# A minibinder at the surface of BolA-like protein 2

The starting design was a helical minibinder of 94 residues that laid its second and third helices against a eumetazoan BolA-like protein 2. All structures and binding effects described here were predicted by computation, and none is an experimental result.

Target sequence: MSNVCQLVEEKLKKEFEASHVEVKDLSDGCGAKIEAVIVSEKFQGKPLLQRHKMVYGCLEEEMKTIHAFSQKTYTPEQWAKQQAN

Starting binder sequence: GKEKRKEKAIKILKDLLKKIEKEFKPSKEAMDLFKEYFDDLIDFIENGKFNEEVAKDFKDIAVKFFRLNVSKDEKKIKEFEKILEEYLKEVLKQ

A model of the two together, with the target as the first chain:
């Protein structure tokens, strides 16, 4: 995991008080291509657009070096349902 | 009345989604996420909460998404943003 991925993971955990965060580096370890899963109560009642806006705001500095970023945002209840299947 | 204006606004958004698919041919994964964003916009319209702030937020996020996941070509990015602005302006008129 690249230094950028570790920073992204740490910032997401802290900003969202996340119960779960997964960060995958899909590049050759340079952190240019990142896939993230974030599980947080702070997403409760928020539409997808707002959730993604919150994440981009959190990672504003890191986005300067990331060339591809995808994210999946869940409440703990949504995440639990995903894991049960 | 209000129902017809909402229907017109939703139709404009569906036409925008089709325009994006035809003009830029994003991957299946990128199109799936665009569809999710459009579902959010439709919810805002149906609940009477669509306004200039929502339109601006969508545009900013969609342009960032496009740059990150569809094309790094600045000419295509500016064309995408212009198309978004054009269609969203029409939605706001409803």
């Amino acid at each position: 995991m690249s230094n950028v991925c570790q920073l992204v993971e740490e910032k997401l955990k802290k900003e969202f008080e996340a119960s779960h965060v997964e960060v995958k580096d899909l590049s050759d370890g340079c952190g240019a291509k990142i896939e993230a899963v974030i599980v947080s109560e702070k997403f409760q009642g928020k539409p997808l657009l707002q959730r993604h806006k919150m994440v981009y705001g959190c990672l504003e500095e890191e986005m300067k070096t990331i060339h591809a970023f995808s994210q999946k945002t869940y409440t703990p209840e949504q995440w639990a349902k995903q894991q049960a299947n | 009345g209000k129902e017809k204006r909402k229907e017109k606004a939703i139709k404009i958004l569906k036409d925008l989604l089709k325009k994006i698919e035809k003009e830029f041919k994003p991957s299946k994964e990128a199109m799936d996420l665009f569809k999710e964003y459009f579902d959010d916009l439709i919810d805002f319209i149906e609940n009477g909460k669509f306004n200039e702030e929502v339109a601006k937020d969508f545009k900013d996020i969609a342009v960032k998404f496009f740059r990150l996941n569809v094309s790094k070509d600045e000419k295509k990015i500016k064309e995408f943003e212009k198309i978004l602005e054009e269609y969203l302006k029409e939605v706001l008129k409803q």

Binder helix 2 placed E36, Y37, D40 and F44 around target P47, L48, L49 and H52. Helix 3 ran past target L49, K53 and Y56 toward a strand, where binder N69 hydrogen-bonded to the backbone of target F69. In the following loop, binder K72 reached target H67.

Each variant was made from, and compared with, the best design up to that point, called the baseline. All changes were in the binder.

## Helix 2 and the end of helix 3

The first variant combined L to N at position 33 with L to V at position 68, and computed binding went up. Position 33, on helix 2, only grazed the target with either residue. On helix 3, L68 had rested against target Y56 and A68, whereas V68 met Y56, M63 and I66. The shorter side chain may have fitted this hydrophobic patch better, although the pair of changes left the credit uncertain. Both entered the baseline.

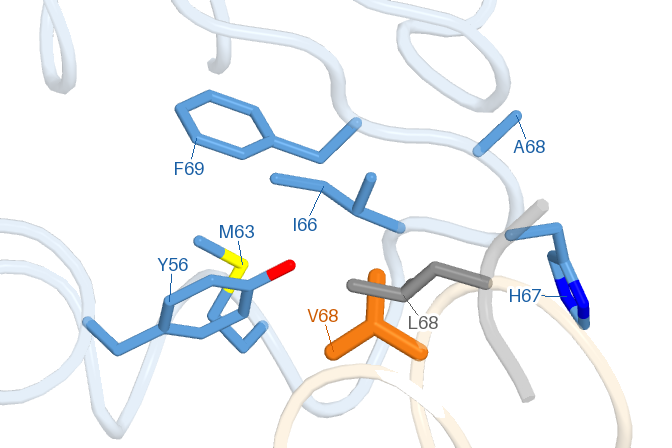
L to V at position 68 near target Y56, M63 and I66, with the old side chain gray, the new one orange and target residues blue. Only one of the repeated predictions is pictured each time, with dashes for its possible hydrogen bonds; the text goes by what most predictions agree on, which may be fewer bonds.

Changing E to A at position 29 left computed binding about level, and the baseline stood. On helix 2, E29 had formed a salt bridge with target K33 while lying near the like charge of target E35. Alanine removed attraction and repulsion together, and the effects may have cancelled.

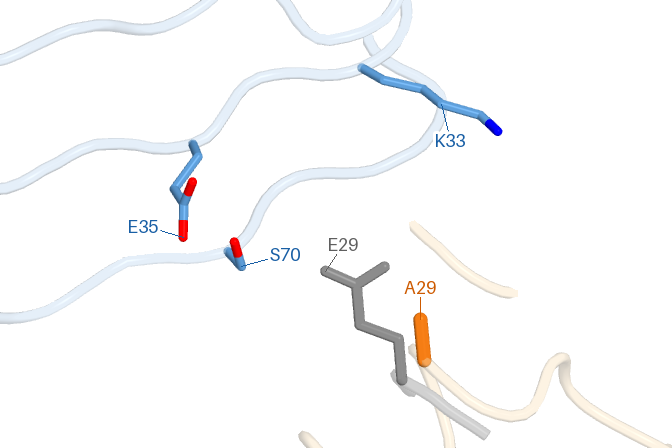
E to A at position 29, with target K33, E35 and S70.

With D to A at position 40, computed binding rose sharply. The helix 2 aspartate had lain against target L48 and L49, accepting a hydrogen bond from the L49 backbone. Alanine kept a nonpolar contact with L49, and binder E36 settled against target L48. Stripping water from a carboxylate beside leucines probably cost more than the hydrogen bond repaid, and alanine also suits a helix well. This variant became the baseline.

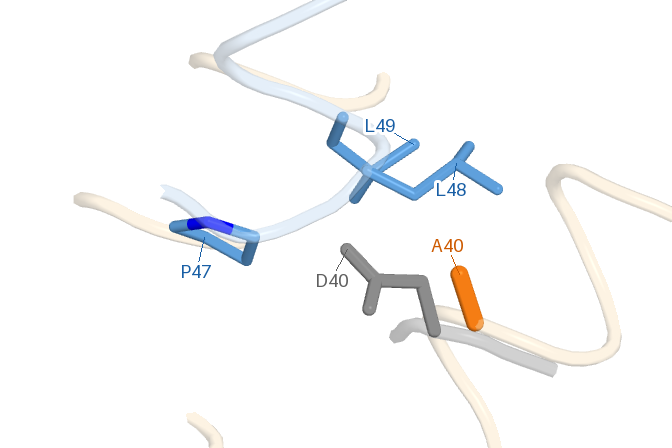
D to A at position 40, beside target P47, L48 and L49.

A variant carrying F to A at position 44 and V to I at position 68 underperformed greatly in silico and was set aside. Alanine gave up the contact between the helix 2 phenyl ring and target P47. I68 retained valine's partners and added target A68 and F69, but polar links disappeared elsewhere: binder D60 to target K53, binder N69 to target Y56, and binder K72 to the backbone of target M63. Either change could have been responsible.

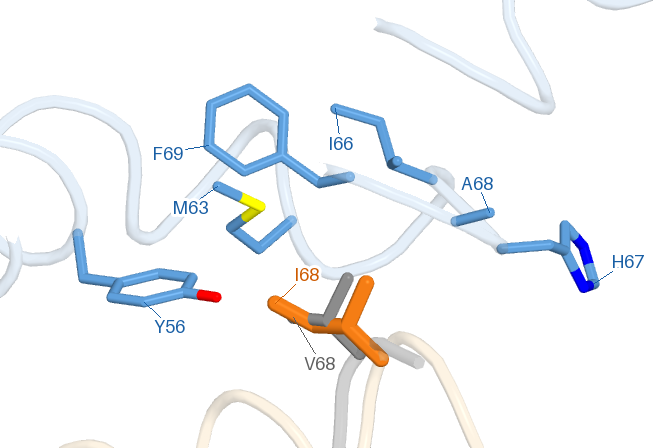
V to I at position 68, among target Y56, M63, I66, A68 and F69.

Pairing L to N at position 41 with F to A at position 44 made little difference to computed binding, and neither was kept. Position 41 merely brushed target L49 before and after, while the contact with target P47 was again lost. F44 therefore seemed dispensable, which pointed to I68 as the likelier burden in the preceding variant.

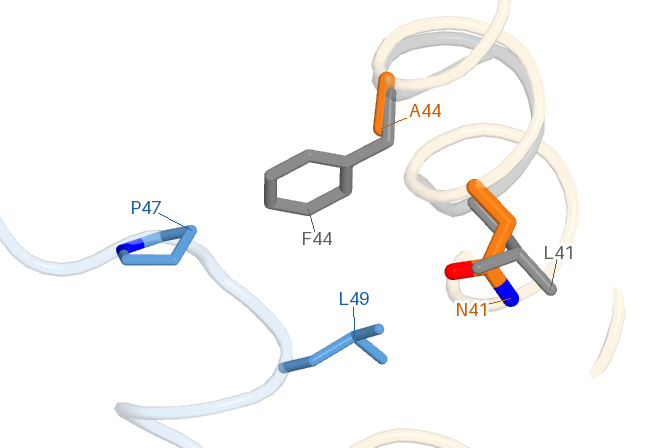
L to N at position 41 and F to A at position 44, with target P47 and L49.

The reversal of N to L at position 33 performed on a par with the baseline in silico, so N33 stayed. Leucine made fuller contact with target S70, to no evident benefit. This indifference suggested that the first variant had owed its gain mainly to V68.

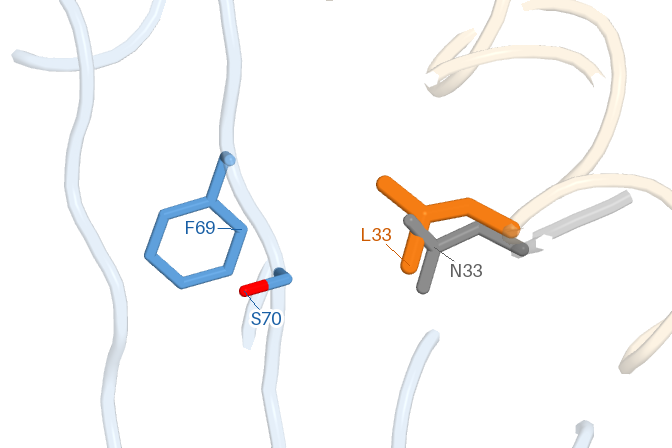
N to L at position 33, next to target F69 and S70.

## The target strand and the surface around H52

Computed binding fell steeply after the change of N to G at position 69, which was rejected. From the end of helix 3, asparagine had touched target A68 and hydrogen-bonded to Y56 and the F69 backbone. Glycine only skimmed target H67, while binder V68 lost target Y56 and binder K72 lost its bond to the target M63 backbone. N69 plausibly held this region in register, though glycine's flexibility may also have loosened the helix.

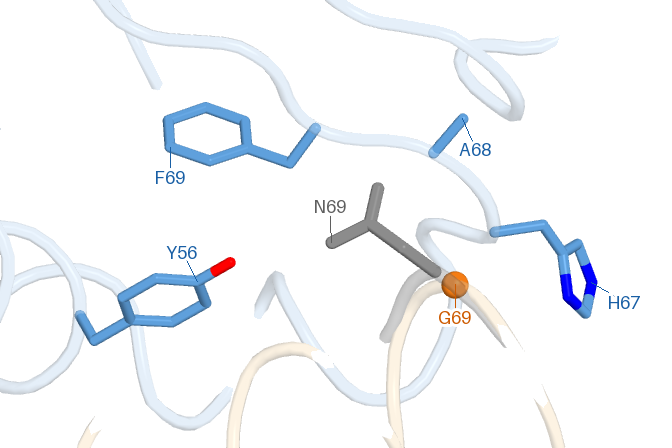
N to G at position 69, with target Y56, H67, A68 and F69.

Together, N to K at position 33 and Y to S at position 37 sent computed binding far down, and the baseline was retained. Y37 had extended from helix 2 across target L48, L49 and H52, hydrogen-bonding to the histidine. The variant could not be placed reliably on the target, so its contacts were unknown. Loss of the ring was a reasonable suspect, but could not be separated from the added charge.

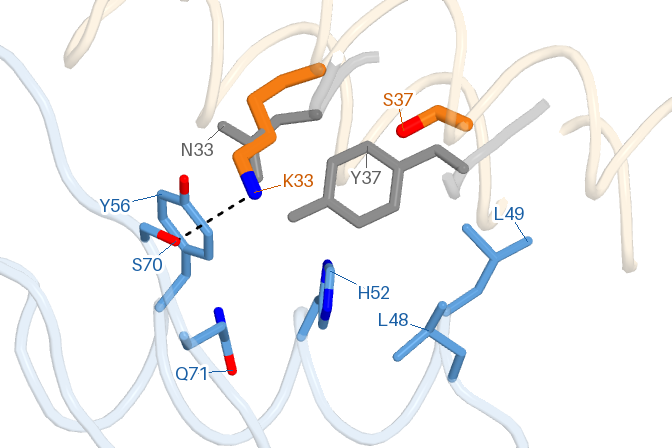
N to K at position 33 and Y to S at position 37, with target L48, L49, H52 and S70.

After E to R at position 29, computed binding was essentially unchanged. Arginine turned the repulsion from target E35 into a salt bridge and hydrogen-bonded to target S70. At the rim of an interface, competition from water may leave such pairings worth little. The baseline kept E29.

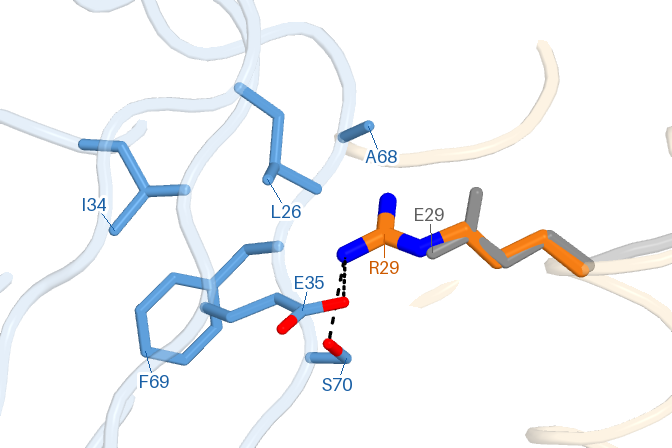
E to R at position 29, near target E35 and S70.

The combination of K to E at position 19 and V to I at position 68 underperformed by a wide margin in silico and was dropped. Position 19, on helix 1, had no lasting target contact in either form. I68 traded target I66 for A68, and the links from binder D60 to target K53 and binder N69 to target Y56 vanished again. Although isoleucine was never tested alone, the repeated pattern suggested that its extra carbon disturbed the seating of helix 3.

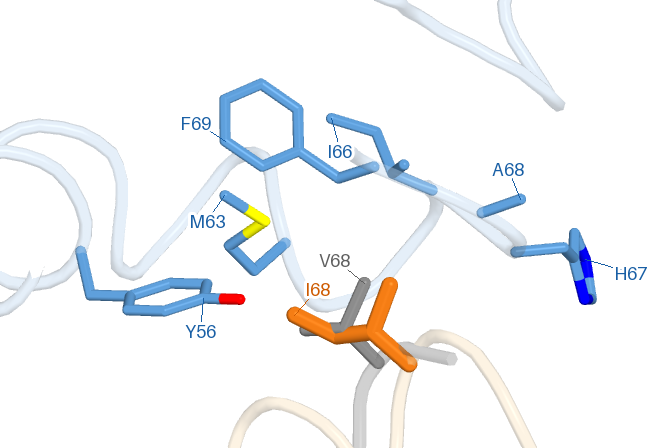
V to I at position 68, with target Y56, M63, I66 and A68.

Changing Y to R at position 37 caused a large drop in computed binding, so tyrosine remained. No dependable bound arrangement emerged. Arginine is long and can donate hydrogen bonds, but its charged tip was probably a poor substitute for an aromatic ring against target L48, L49 and H52.

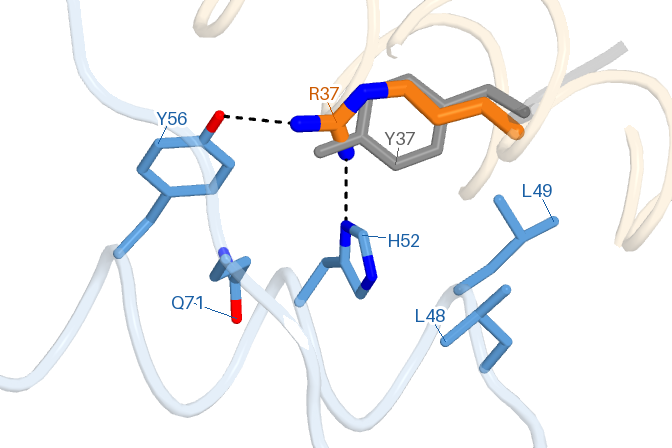
Y to R at position 37, with target L48, L49 and H52.

## Helix 3, its loop and the neighboring face of helix 2

A variant with D to E at position 57 and F to W at position 65 roughly matched the baseline in silico and was not adopted. Either acid formed a salt bridge with target K53, and either ring made only glancing contact with target Y56. These helix 3 positions apparently accepted the longer side chains without profiting from them.

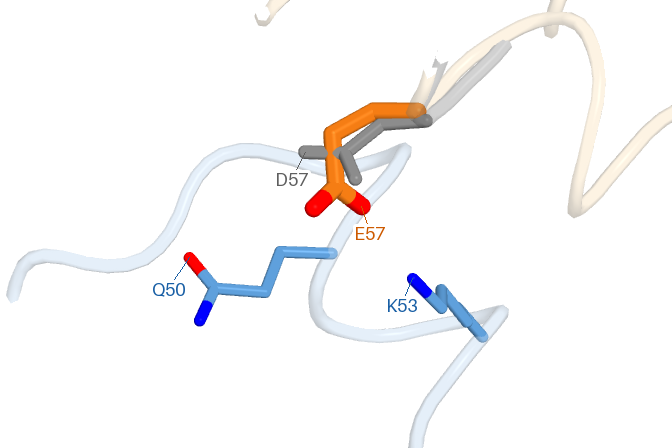
D to E at position 57, near target Q50 and K53.

Computed binding went down with K to E at position 72, and the change was discarded. The loop lysine had lain along target H67 and donated hydrogen bonds to the backbone of target M63 and I66. Glutamate, which cannot donate to backbone carbonyls, scarcely reached target K64 and H67. The missing bonds offered a likely explanation.

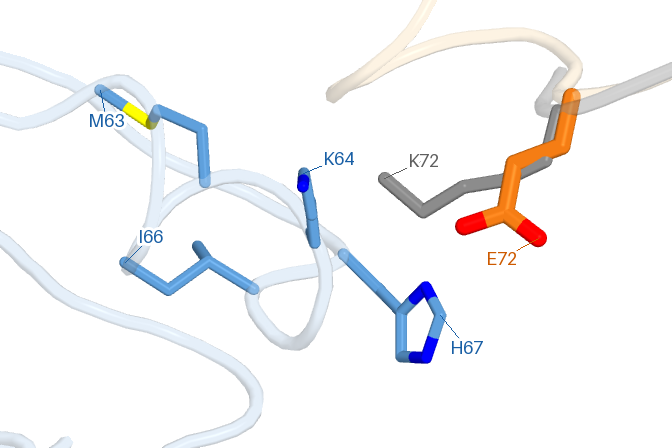
K to E at position 72, with target M63, K64, I66 and H67.

The variant joining I to V at position 61 with F to L at position 65 outperformed the baseline in silico and replaced it. V61 met target H52 and Y56 just as isoleucine had, and L65 remained at the fringe of Y56. Smaller side chains may have let helix 3 sit more comfortably, but the contacts neither explained the gain nor assigned it to one change. Binder N69 lost its hydrogen bond to target Y56, implying that this bond was not essential.

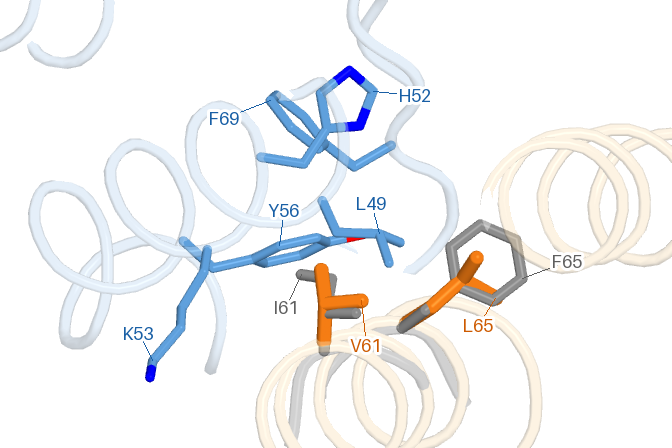
I to V at position 61 and F to L at position 65, with target H52, Y56 and F69.

Made alone, Y to S at position 37 lowered computed binding greatly and was not carried forward. Serine hardly reached target H52, forfeiting the hydrogen bond and the contacts with target L48 and L49. Helix 3 was affected too: binder V61 moved from target Y56 toward L49 and K53, and binder D60 lost its salt bridge. The tyrosine thus appeared to help position both helices.

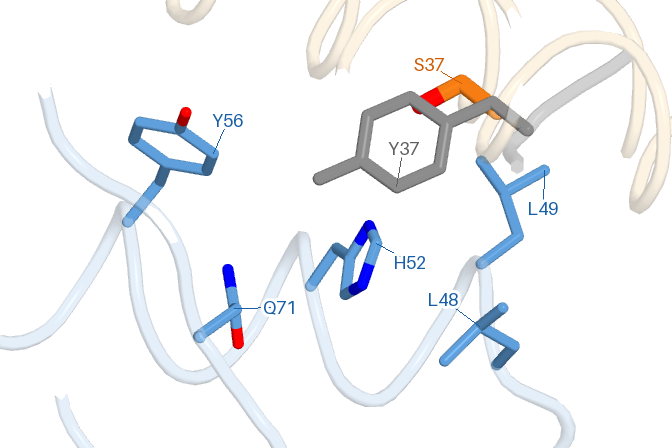
Y to S at position 37, facing target L48, L49 and H52.

With E to M at position 36 and V to F at position 61, the design underperformed in silico, leaving the baseline in place. M36 kept target L48 and added H52, but gave up a salt bridge to the target's K72. F61 spread onto target L49 and K53, while binder A40, F44 and D60 lost their respective contacts with target L49, P47 and K53. The ring may have propped the interface apart, though the lost charge could also have mattered.

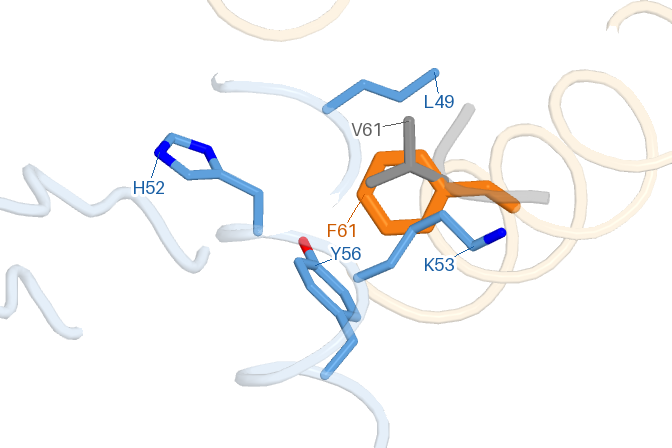
V to F at position 61, among target L49, H52, K53 and Y56.

The change of N to L at position 69 drove computed binding sharply down and was rejected. The variant had no trustworthy placement on the target. Leucine resembles asparagine in size, but its side chain cannot hydrogen-bond to the backbone of target F69. Taken with the glycine result, this argued that the site needed the polar amide.

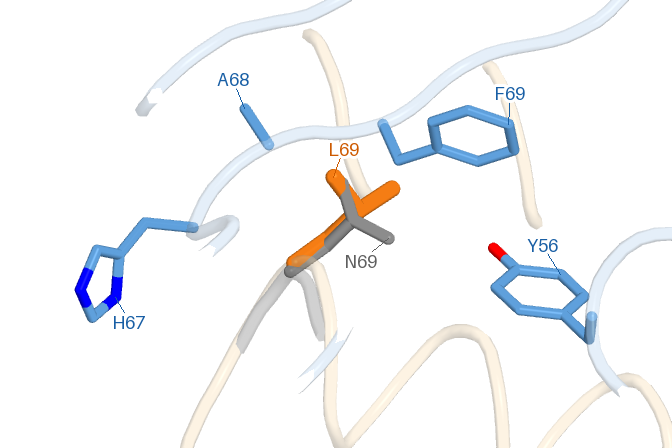
N to L at position 69, overlaid on the baseline's pose, with target Y56, H67, A68 and F69.

Combining V to W at position 61 with K to V at position 64 gave a variant that underperformed heavily in silico and was not kept. Binder position 64 touched target Y56 with either residue. Like phenylalanine, W61 added target L49 and K53 while helix 2 lost contacts, here from Y37 to target L48, A40 to target L49 and F44 to target P47. Crowding at position 61 again seemed likely, though it was not isolated.

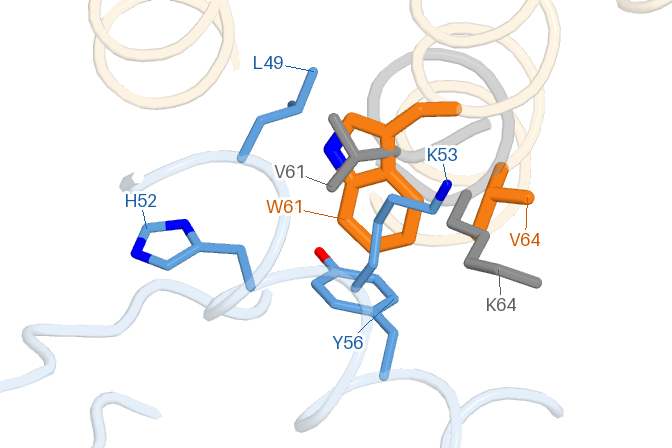
V to W at position 61 and K to V at position 64, with target L49, H52, K53 and Y56.

Following K to I at position 72, computed binding declined, and lysine was retained. Isoleucine made no persistent contact with the target, losing both H67 and the backbone of M63 and I66. Like glutamate, it lacked the side-chain donor that this site appeared to favor.

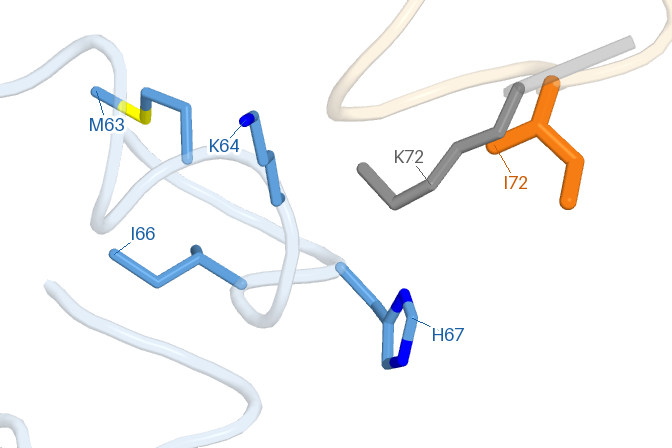
K to I at position 72, with target M63, I66 and H67.

## The interface as a whole

The best design was the baseline established by I to V at position 61 and F to L at position 65. It also carried N33, A40 and V68, and it far outperformed the starting design in silico, with a confidently predicted interface.

Final binder sequence: GKEKRKEKAIKILKDLLKKIEKEFKPSKEAMDNFKEYFDALIDFIENGKFNEEVAKDFKDVAVKLFRVNVSKDEKKIKEFEKILEEYLKEVLKQ

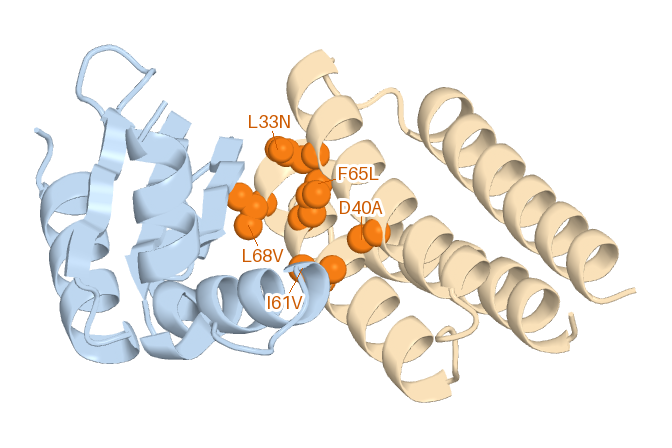
The final complex, with the target pale blue, the binder pale orange and side chains that differ from the start shown as orange spheres.

The predictions favored an interface carried by binder positions 37 and 69, with support from 72. Position 37 called for tyrosine, covering target L48 and L49 while hydrogen-bonding to H52. Position 69 called for an amide directed at the backbone of target F69, and position 72 for a donor such as lysine reaching the backbone of target M63 and I66. Every replacement tried at these positions lowered computed binding.

Around them, the predictions favored compact nonpolar side chains: alanine at 40 against target L49 and, on evidence from paired changes, valine at 61 against target H52 and Y56 and valine at 68 against target Y56, M63 and I66. They argued against aspartate at 40 and probably against large rings at 61 or isoleucine at 68, even where those residues touched more of the target. Positions 29, 41, 44 and 57 appeared tolerant of the changes tried, and a new salt bridge at the rim brought no clear predicted gain.